This is the target, the ribosomal silencing factor RsfS from a member of the Petrotogaceae: MLKSEVFESVKEIVELLDEKEGMDISVIDMENSEIMVDYFIIVSGNSDTHMAALRDEVVRYLKDENIPILSYDKSSGYDWMIVDAGTFIVHIFSQEGRSFYDLESLWGEQKKIENII
And this is the small three-helix protein we begin with, the first parent: SKYTDEEMAALLLNIQGKLIPEYQRRAARGELSEEKKRELQEIVAEVEKNRGDAVKLQQLFLALLRIVD

This is the structural model for those sequences.
């Protein structure tokens, strides 16, 4: 799949997360890492229920678009949930989990995509 | 793409101090299959073996993210 096609899906996912009131949406271009994915998408939810709803919306989008899902967190109650589409990974955090795991600082040398929303 | 010693130490601390404990807690709560528990144990061993290898640690970070099911 072309990276431009992956990025179009990433933009659509950012839009749906924003529509569902996902907070502090961030996209990191992983091109210069040894992590073999194209993008990380990072978002916060305000409750266990909101995080699960965000996860479900991403999963529904991927199924509707016939994009493979390699794995995703099916349970609720975690501070950190993921949806892995292979070429990108959506990270869904509580506010506390986002501060604790601090992936944005960990991958700070990677290109953060500005103006995605 | 070049990793400094400080960045490698931060990655290792995240893996061993945050990610691995999270998946061990999930395993203890019965939220991982036996196959995923074995994969987790293998990753734990590989992280110890490769503490000085930034490339391998990044690959192991991704492998941890994929433990979910």
């Amino acid at each position: 799949m072309l990276k431009s096609e992956v990025f179009e899906s990433v933009k659509e996912i950012v839009e749906l997360l924003d529509e569902k009131e996902g907070m502090d949406i961030s996209v990191i271009d992983m091109e210069n890492s040894e992590i073999m994915v194209d993008y990380f998408i990072i978002v916060s939810g305000n409750s266990d229920t909101h995080m699960a709803a965000l996860r479900d919306e991403v999963v529904r989008y991927l199924k509707d678009e016939n994009i493979p899902i390699l794995s995703y967190d099916k349970s609720s109650g975690y501070d950190w949930m993921i949806v892995d589409a292979g070429t990108f990974i959506v990270h869904i955090f509580s506010q506390e989990g986002r501060s604790f795991y601090d992936l944005e600082s960990l991958w700070g040398e990677q290109k953060k995509i500005e103006n995605i929303i | 793409s070049k990793y400094t010693d400080e960045e490698m130490a931060a990655l290792l601390l995240n893996i061993q101090g945050k990610l691995i404990p999270e998946y061990q807690r999930r395993a203890a709560r019965g939220e991982l299959s036996e196959e995923k528990k074995r994969e987790l144990q293998e990753i734990v061993a590989e992280v110890e073996k490769n503490r000085g290898d930034a490339v391998k640690l990044q690959q192991l970070f991704l492998a941890l993210l994929r433990i979910v099911d």

Where on the target does the binder sit? On a face that is mostly greasy and aromatic. Strands supply F40, W80, I82 and H91, and a helix supplies F100, Y101, L103 and L106. Around them lie loops carrying E34, I35, M36, D73, K74 and Y78, with D84 on a strand nearby. The binder meets this face mainly with helix 1 and helix 3. Every structure and every outcome here is computed, not measured, so read each one as a prediction.

What happens if E7, on the binder's helix 1, loses one carbon in the swap E7D? Almost nothing: the design ranks level with the parent, which stays as it is. In the parent, E7 lies against the target's E109, one negative charge beside another. D7 makes no steady contact with the target. Perhaps the shorter side chain gives up a touch and a repulsion together, leaving little net change.

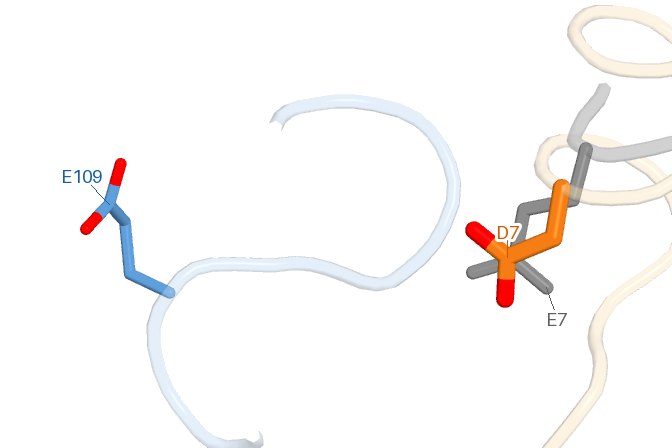
The swap E7D on the binder, old side chain gray and new one orange, with the target's E109 in blue. The close-ups each come from a single predicted structure, whose polar contacts are dashed; the text follows the consensus of the predictions, so the two can differ.

Now two swaps at once on helix 1, E7N and K18W: does the pair help? The design ranks far lower, and the parent is kept. N7 only grazes the target's S105 and L106. K18 had rested on F100 and Y101 and made a hydrogen bond to the backbone of F100. W18 keeps Y101 and gains W80, but loses F100 and that bond. Nearby, the binder's L19 lets go of Y101, and farther off E31 and L65 lose contacts with Y78 and F40. Tryptophan's bulk may be disturbing its neighbors, though the pair cannot say which swap costs more.

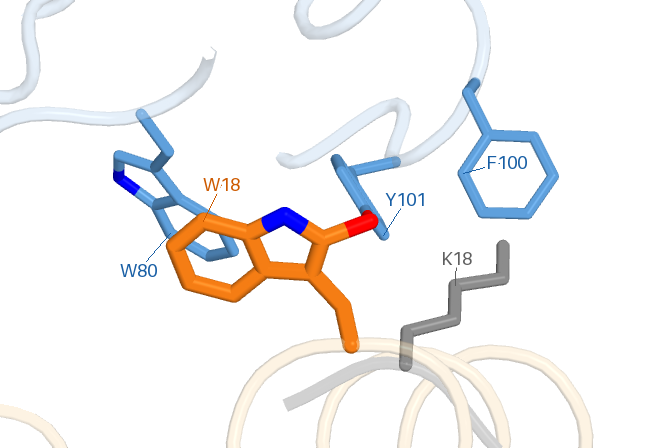
The swap K18W on the binder, with the target's W80, F100 and Y101.

What if the binder's last residue gives up its charge, in D69Q? By the model the design is as likely to bind as the parent, no more and no less, so the parent stands. D69 forms a salt bridge with the target's K74. Glutamine is uncharged and cannot, and Q69 merely brushes Y72. The binder's L11 also loses its contact with W107. The level ranking suggests that this salt bridge adds little to the prediction.

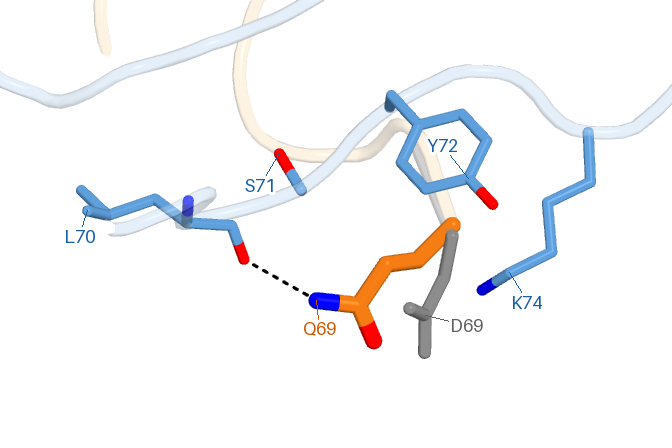
The swap D69Q on the binder, with the target's L70, S71, Y72 and K74.

Can helix 1 trade charge for grease near its far end, with E22F and R26L together? This one is predicted to bind more weakly, and the parent remains. F22 does settle against the target's Y78, where E22 had only skimmed Y78 and Y101. R26, however, had a salt bridge with D73, a hydrogen bond to the backbone of W80, and contact with Y78; L26 keeps only Y78. Other binder residues shift both ways: Y3, L12 and I15 gain contacts, while L11 and N14 lose them. A likely cost is the arginine's charge, which leucine cannot replace, but the swaps are not separated.

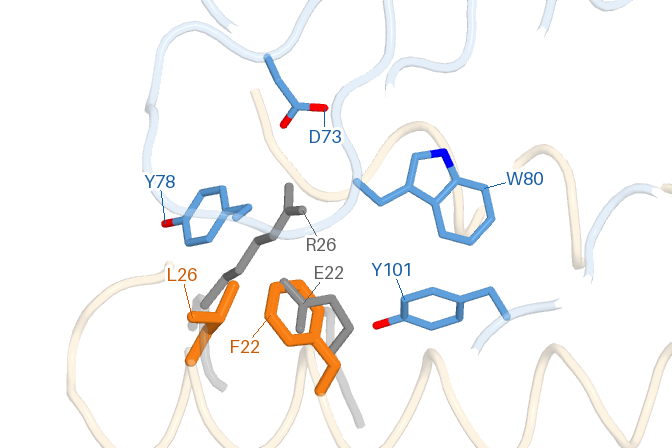
The swaps R26L and E22F on the binder, with the target's D73, Y78, W80 and Y101.

Does it matter which positive side chain sits at 18, and can helix 3 take one at 65? The design with K18R and L65K is a far poorer predicted binder, so neither swap is carried forward. The whole binder now sits differently on the target. R18 lies on Y78 instead of reaching F100 and Y101. L65 had nestled among F40, W80 and H91; K65 instead pairs with D73, bonds through its own backbone to S71, and touches I82. So new polar contacts do form, yet the prediction falls. Perhaps a charged side chain is a poor replacement for leucine on such a greasy patch.

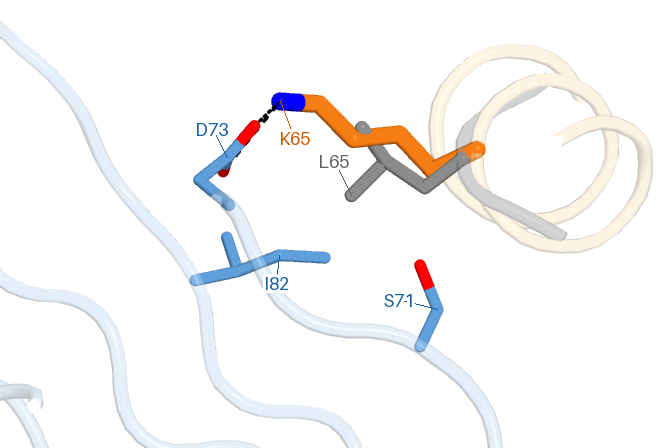
The swap L65K, with the old binder laid onto the new pose and the target's S71, D73 and I82.

What about the two ends of the chain, with Y3M in the first loop and V68P in the last? Here the design is more likely to bind, by the model, and it becomes the new parent with both swaps in place. M3 rests on the target's W107, which Y3 only grazed along with L106. P68 touches D73 alone, where V68 had also reached S71, Y72 and I82. The binder's F61 gains W80, but E31, Q58 and L65 each lose a contact. More is lost than gained, so the contacts do not explain the rise. Proline's rigidity may steady the loop, but that is a guess, and the swaps share the credit.

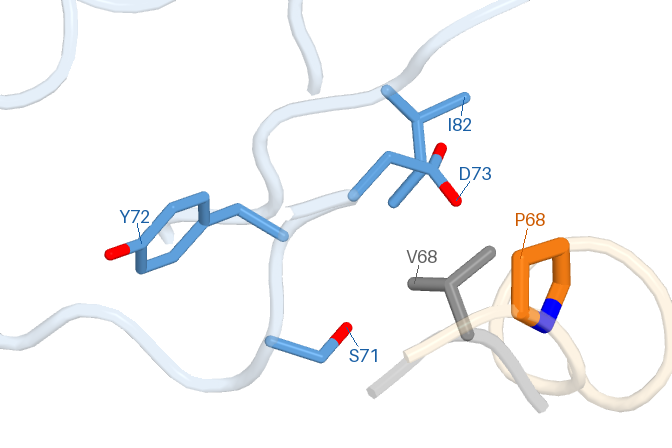
The swap V68P on the binder, with the target's S71, Y72, D73 and I82.

If position 68 can change once, can it change again, to P68F, with A10R added on helix 1? The answer is a design that ranks lower, and the parent keeps its proline and its alanine. Oddly, contacts grow. F68 holds on to the target's D73 and adds I82, and the binder's L62 gains M36 and V37. R10 still makes only glancing contact, with S105 and L106, much as A10 did with L106. Nothing in these contacts accounts for the drop, which is a useful warning: more touching is not always a better prediction.

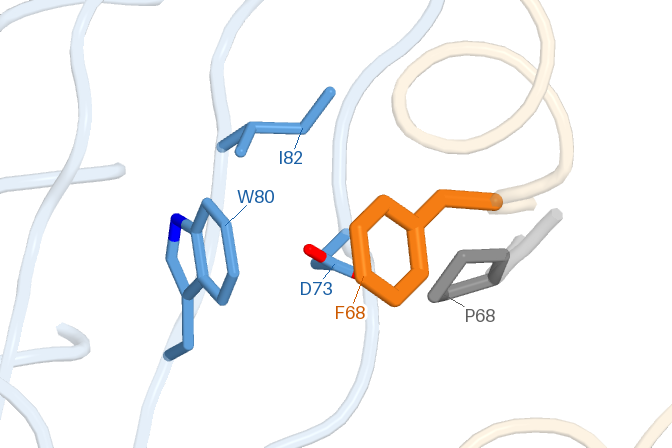
The swap P68F on the binder, with the target's D73, W80 and I82.

Suppose the charge at 26 is not removed but reversed, with R26E alone? The design is predicted to bind more weakly, and R26 stays in the parent. In this parent R26 lies along the target's Y78; E26 has no steady partner. The binder's E31 also drops its hydrogen bond to Y78, and F61 leaves F40, while L65 picks up I82. The target's D73 is close by, so a negative charge here probably meets repulsion where a positive one would be welcome.

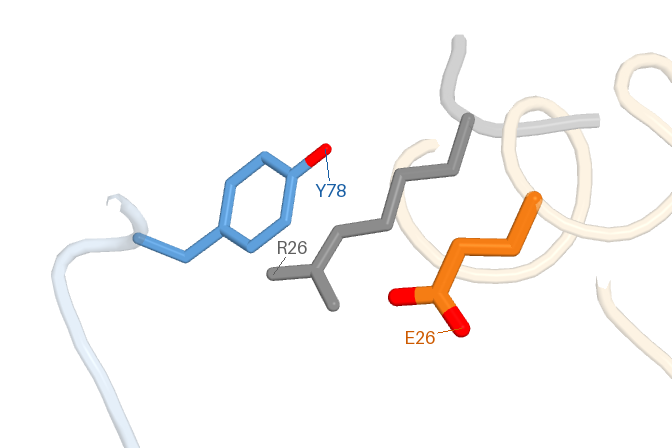
The swap R26E on the binder, with the target's Y78.

Would two aromatic rings on helix 3 grip better, with V55Y and Q58Y? The design ranks far lower, and the parent is unchanged. Before the swaps, V55 rests on the target's E34, and Q58 both touches E34 and bonds to its backbone. Afterward the model cannot settle where the binder sits, so there are no new contacts to trust. Both tyrosines are much larger than what they replace, and crowding is a plausible cause, though either one could be the culprit.

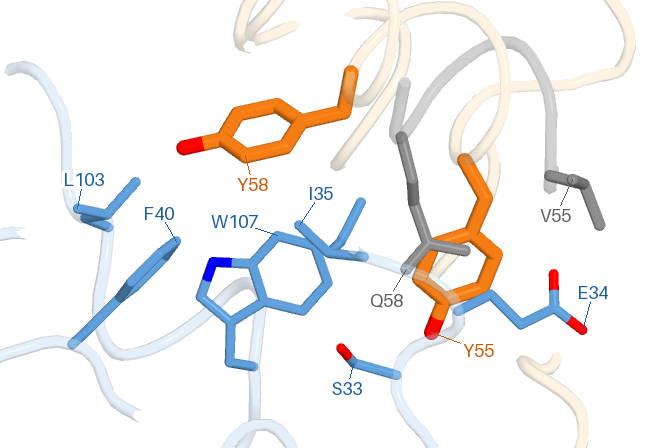
The swaps Q58Y and V55Y on the binder, with the target's S33, E34, I35, F40, L103 and W107.

What if both ends of helix 1 lose a charge but keep a polar side chain, with E7Q and R26Q? This is a far poorer predicted binder, and neither swap is kept. Yet the contacts look nearly the same. Q26 still lies on the target's Y78, as R26 did, and Q7 skims S105, L106 and W107 where E7 skimmed L106. The contacts therefore do not explain so large a fall. Losing the positive charge at 26 may contribute, in line with the poorer leucine and glutamate versions.

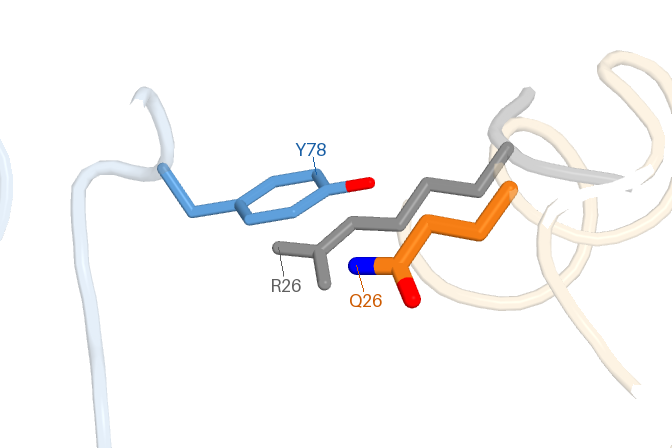
The swap R26Q on the binder, with the target's Y78.

Can trimming one greasy residue and enlarging another matter, with I15V on helix 1 and A54V on helix 3? By the model the design binds more tightly, and it becomes the parent, carrying both swaps. I15 has no steady contact in the old parent, while V15 meets the target's W80 and L106. Position 54 touches nothing before or after. Around them, L12 gains L106, L62 gains M36 and L65 gains I82, though N14 loses its hydrogen bond to the backbone of Y101 and F61 loses F40. The slimmer valine may let helix 1 sit better, but the two swaps are not told apart.

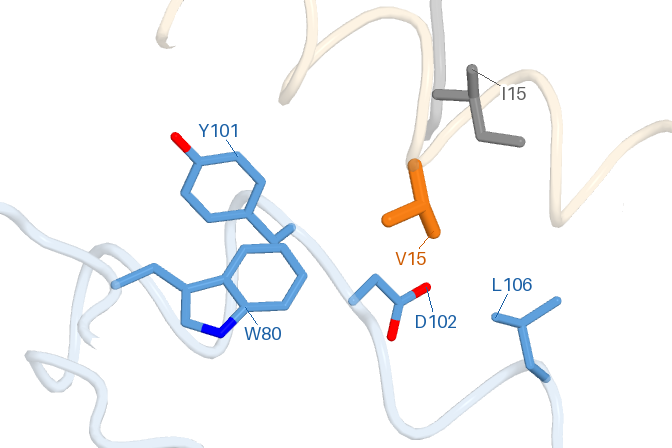
The swap I15V, with the old binder laid onto the new pose and the target's W80, Y101, D102 and L106.

Next, a single swap near the start of helix 1: what does M8F do? It gives a better predicted binder, and F8 joins the parent. M8 only skims the target's L106, whereas F8 rests firmly on it. The binder's V15 adds L103, while L11 gives up L106. A larger, aromatic side chain probably covers more of that leucine, and since this swap is made alone, the gain belongs to it.

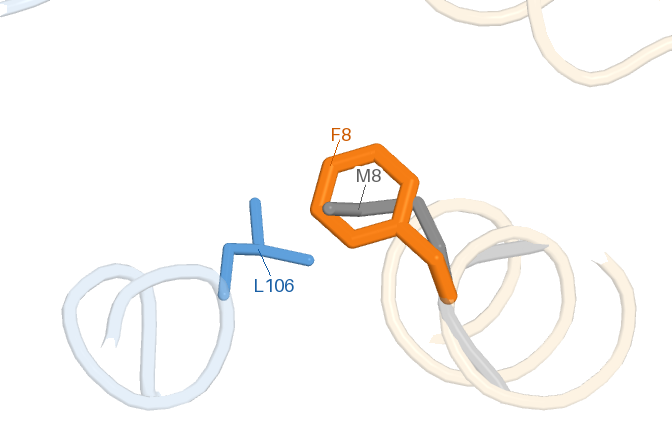
The swap M8F on the binder, with the target's L106.

And if an aromatic side chain on the same helix is exchanged for a charged one, in Y23R? The design is less likely to bind, by the model, so Y23 stays. Y23 itself makes only light contact with the target's I82, and R23 makes none that lasts. Contacts elsewhere slip too: V15 loses L103, L62 loses M36, and R66 loses its touch on D84. A charged side chain has little to offer a greasy isoleucine, which may be part of the cost.

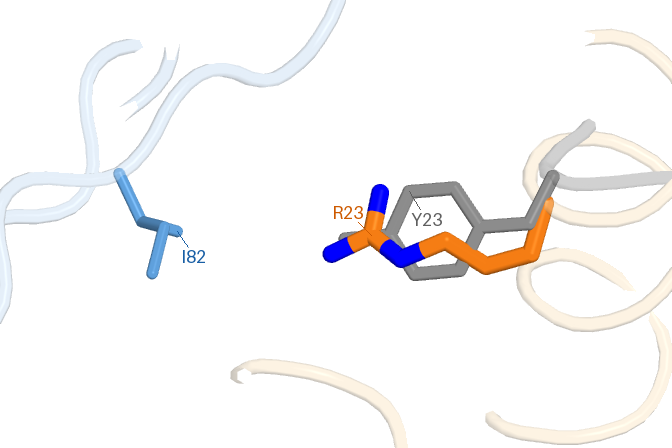
The swap Y23R on the binder, with the target's I82.

How much hangs on F61, in the middle of helix 3, if it becomes proline in F61P? A great deal, it seems: the design ranks far lower, and the parent is kept. F61 lies against the target's I35, W80 and L103. With P61 the model finds no placement it trusts. Proline tends to break a helix and also removes the ring, so the loss fits, though this swap cannot separate the two effects.

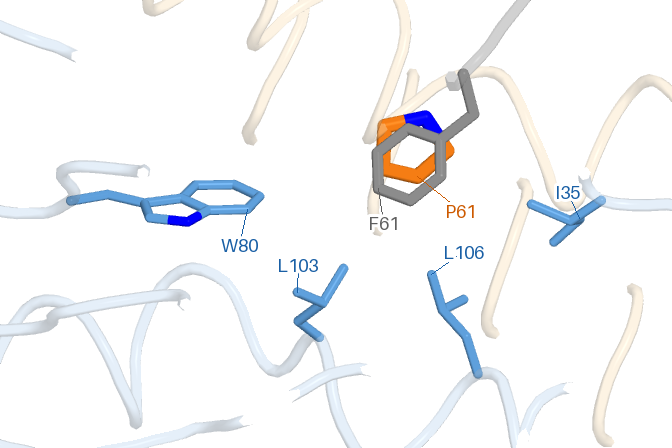
The swap F61P on the binder, with the target's I35, W80, L103 and L106.

Can position 61 take a charge if a ring is supplied one turn along, with F61R and L65F? The prediction is far weaker binding, and both original residues remain. In the parent, F61 covers I35, W80 and L103, and L65 covers F40, W80, I82 and H91. With the swaps, the binder's position is again unsettled. Arginine's charge is a likely misfit among greasy residues, but L65F may share the blame.

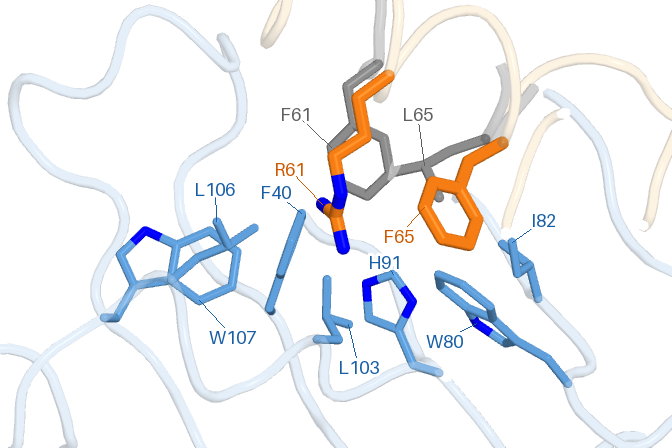
The swaps L65F and F61R, laid onto the earlier design's pose, with the target's F40, W80, I82, H91, L103, L106 and W107.

Finally, what of two isoleucines, K18I on helix 1 and L62I on helix 3? This design is a far poorer predicted binder, and the parent stands. K18 bonds to the backbone of the target's F100 and rests on F100 and Y101; L62 rests on I35 and M36. The model gives no dependable position for either isoleucine. Isoleucine cannot make the lysine's hydrogen bond, which may matter most, but the leucine changes shape as well.

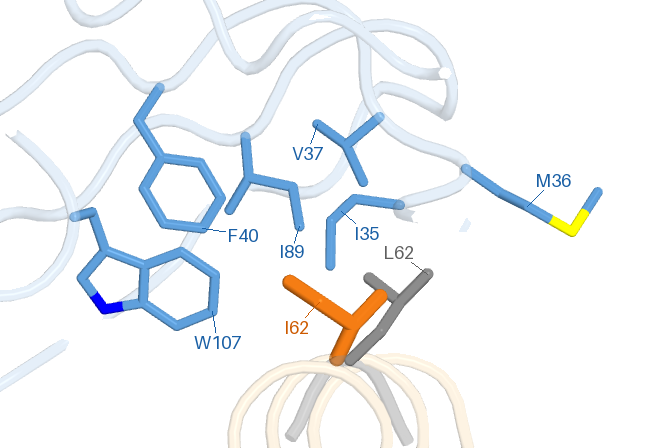
The swap L62I on the binder, with the target's I35, M36, V37, F40, I89 and W107.

So the best design overall is the parent that gained M8F, which also carries Y3M, V68P, I15V and A54V. It ranks far above the starting design, and the model is confident of where it sits: SKMTDEEFAALLLNVQGKLIPEYQRRAARGELSEEKKRELQEIVAEVEKNRGDVVKLQQLFLALLRIPD

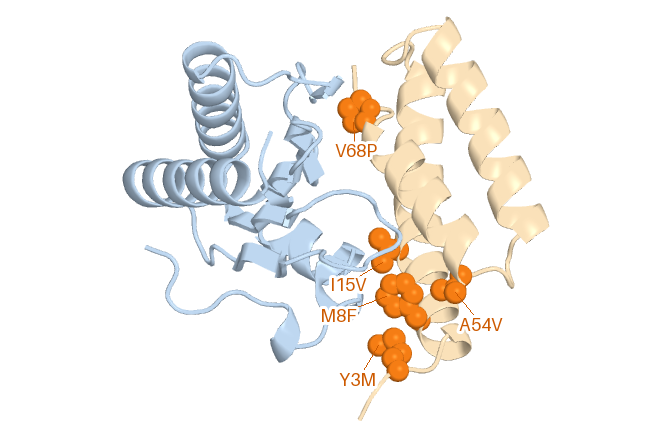
The whole final complex, target pale blue and binder pale orange, with the side chains that differ from the start as orange spheres.

What, then, does this target want from a binder? The predictions favor a greasy stripe on helix 1, with F8, L12, V15 and L19 facing the target's W80, Y101, L103 and L106. They favor keeping K18, which reaches F100 and Y101; tryptophan, arginine and isoleucine there all fall far behind, though always beside a second swap. They favor a positive charge at 26, near D73 and Y78: leucine, glutamate and glutamine all rank lower, and glutamate does so alone.

On helix 3 they favor F61 and L65 over the greasy center, with L62 beside them on I35 and M36. Proline at 61 fails alone; the evidence at 62 and 65 comes only from pairs. V55 and Q58 sit by E34, where two tyrosines together do badly. R66 pairs with the target's D84 but is never varied, so its worth is untested. In the last loop, proline appears in the better design and phenylalanine in a poorer one, each with a partner swap.

What should be avoided? Charge or proline in the greasy center, a lost or reversed charge at 26, and bulky rings added to helix 3 without checking the room. Positions 7 and 69 tolerate a small change when it is made alone. And a longer list of contacts should not be mistaken for a better predicted binder.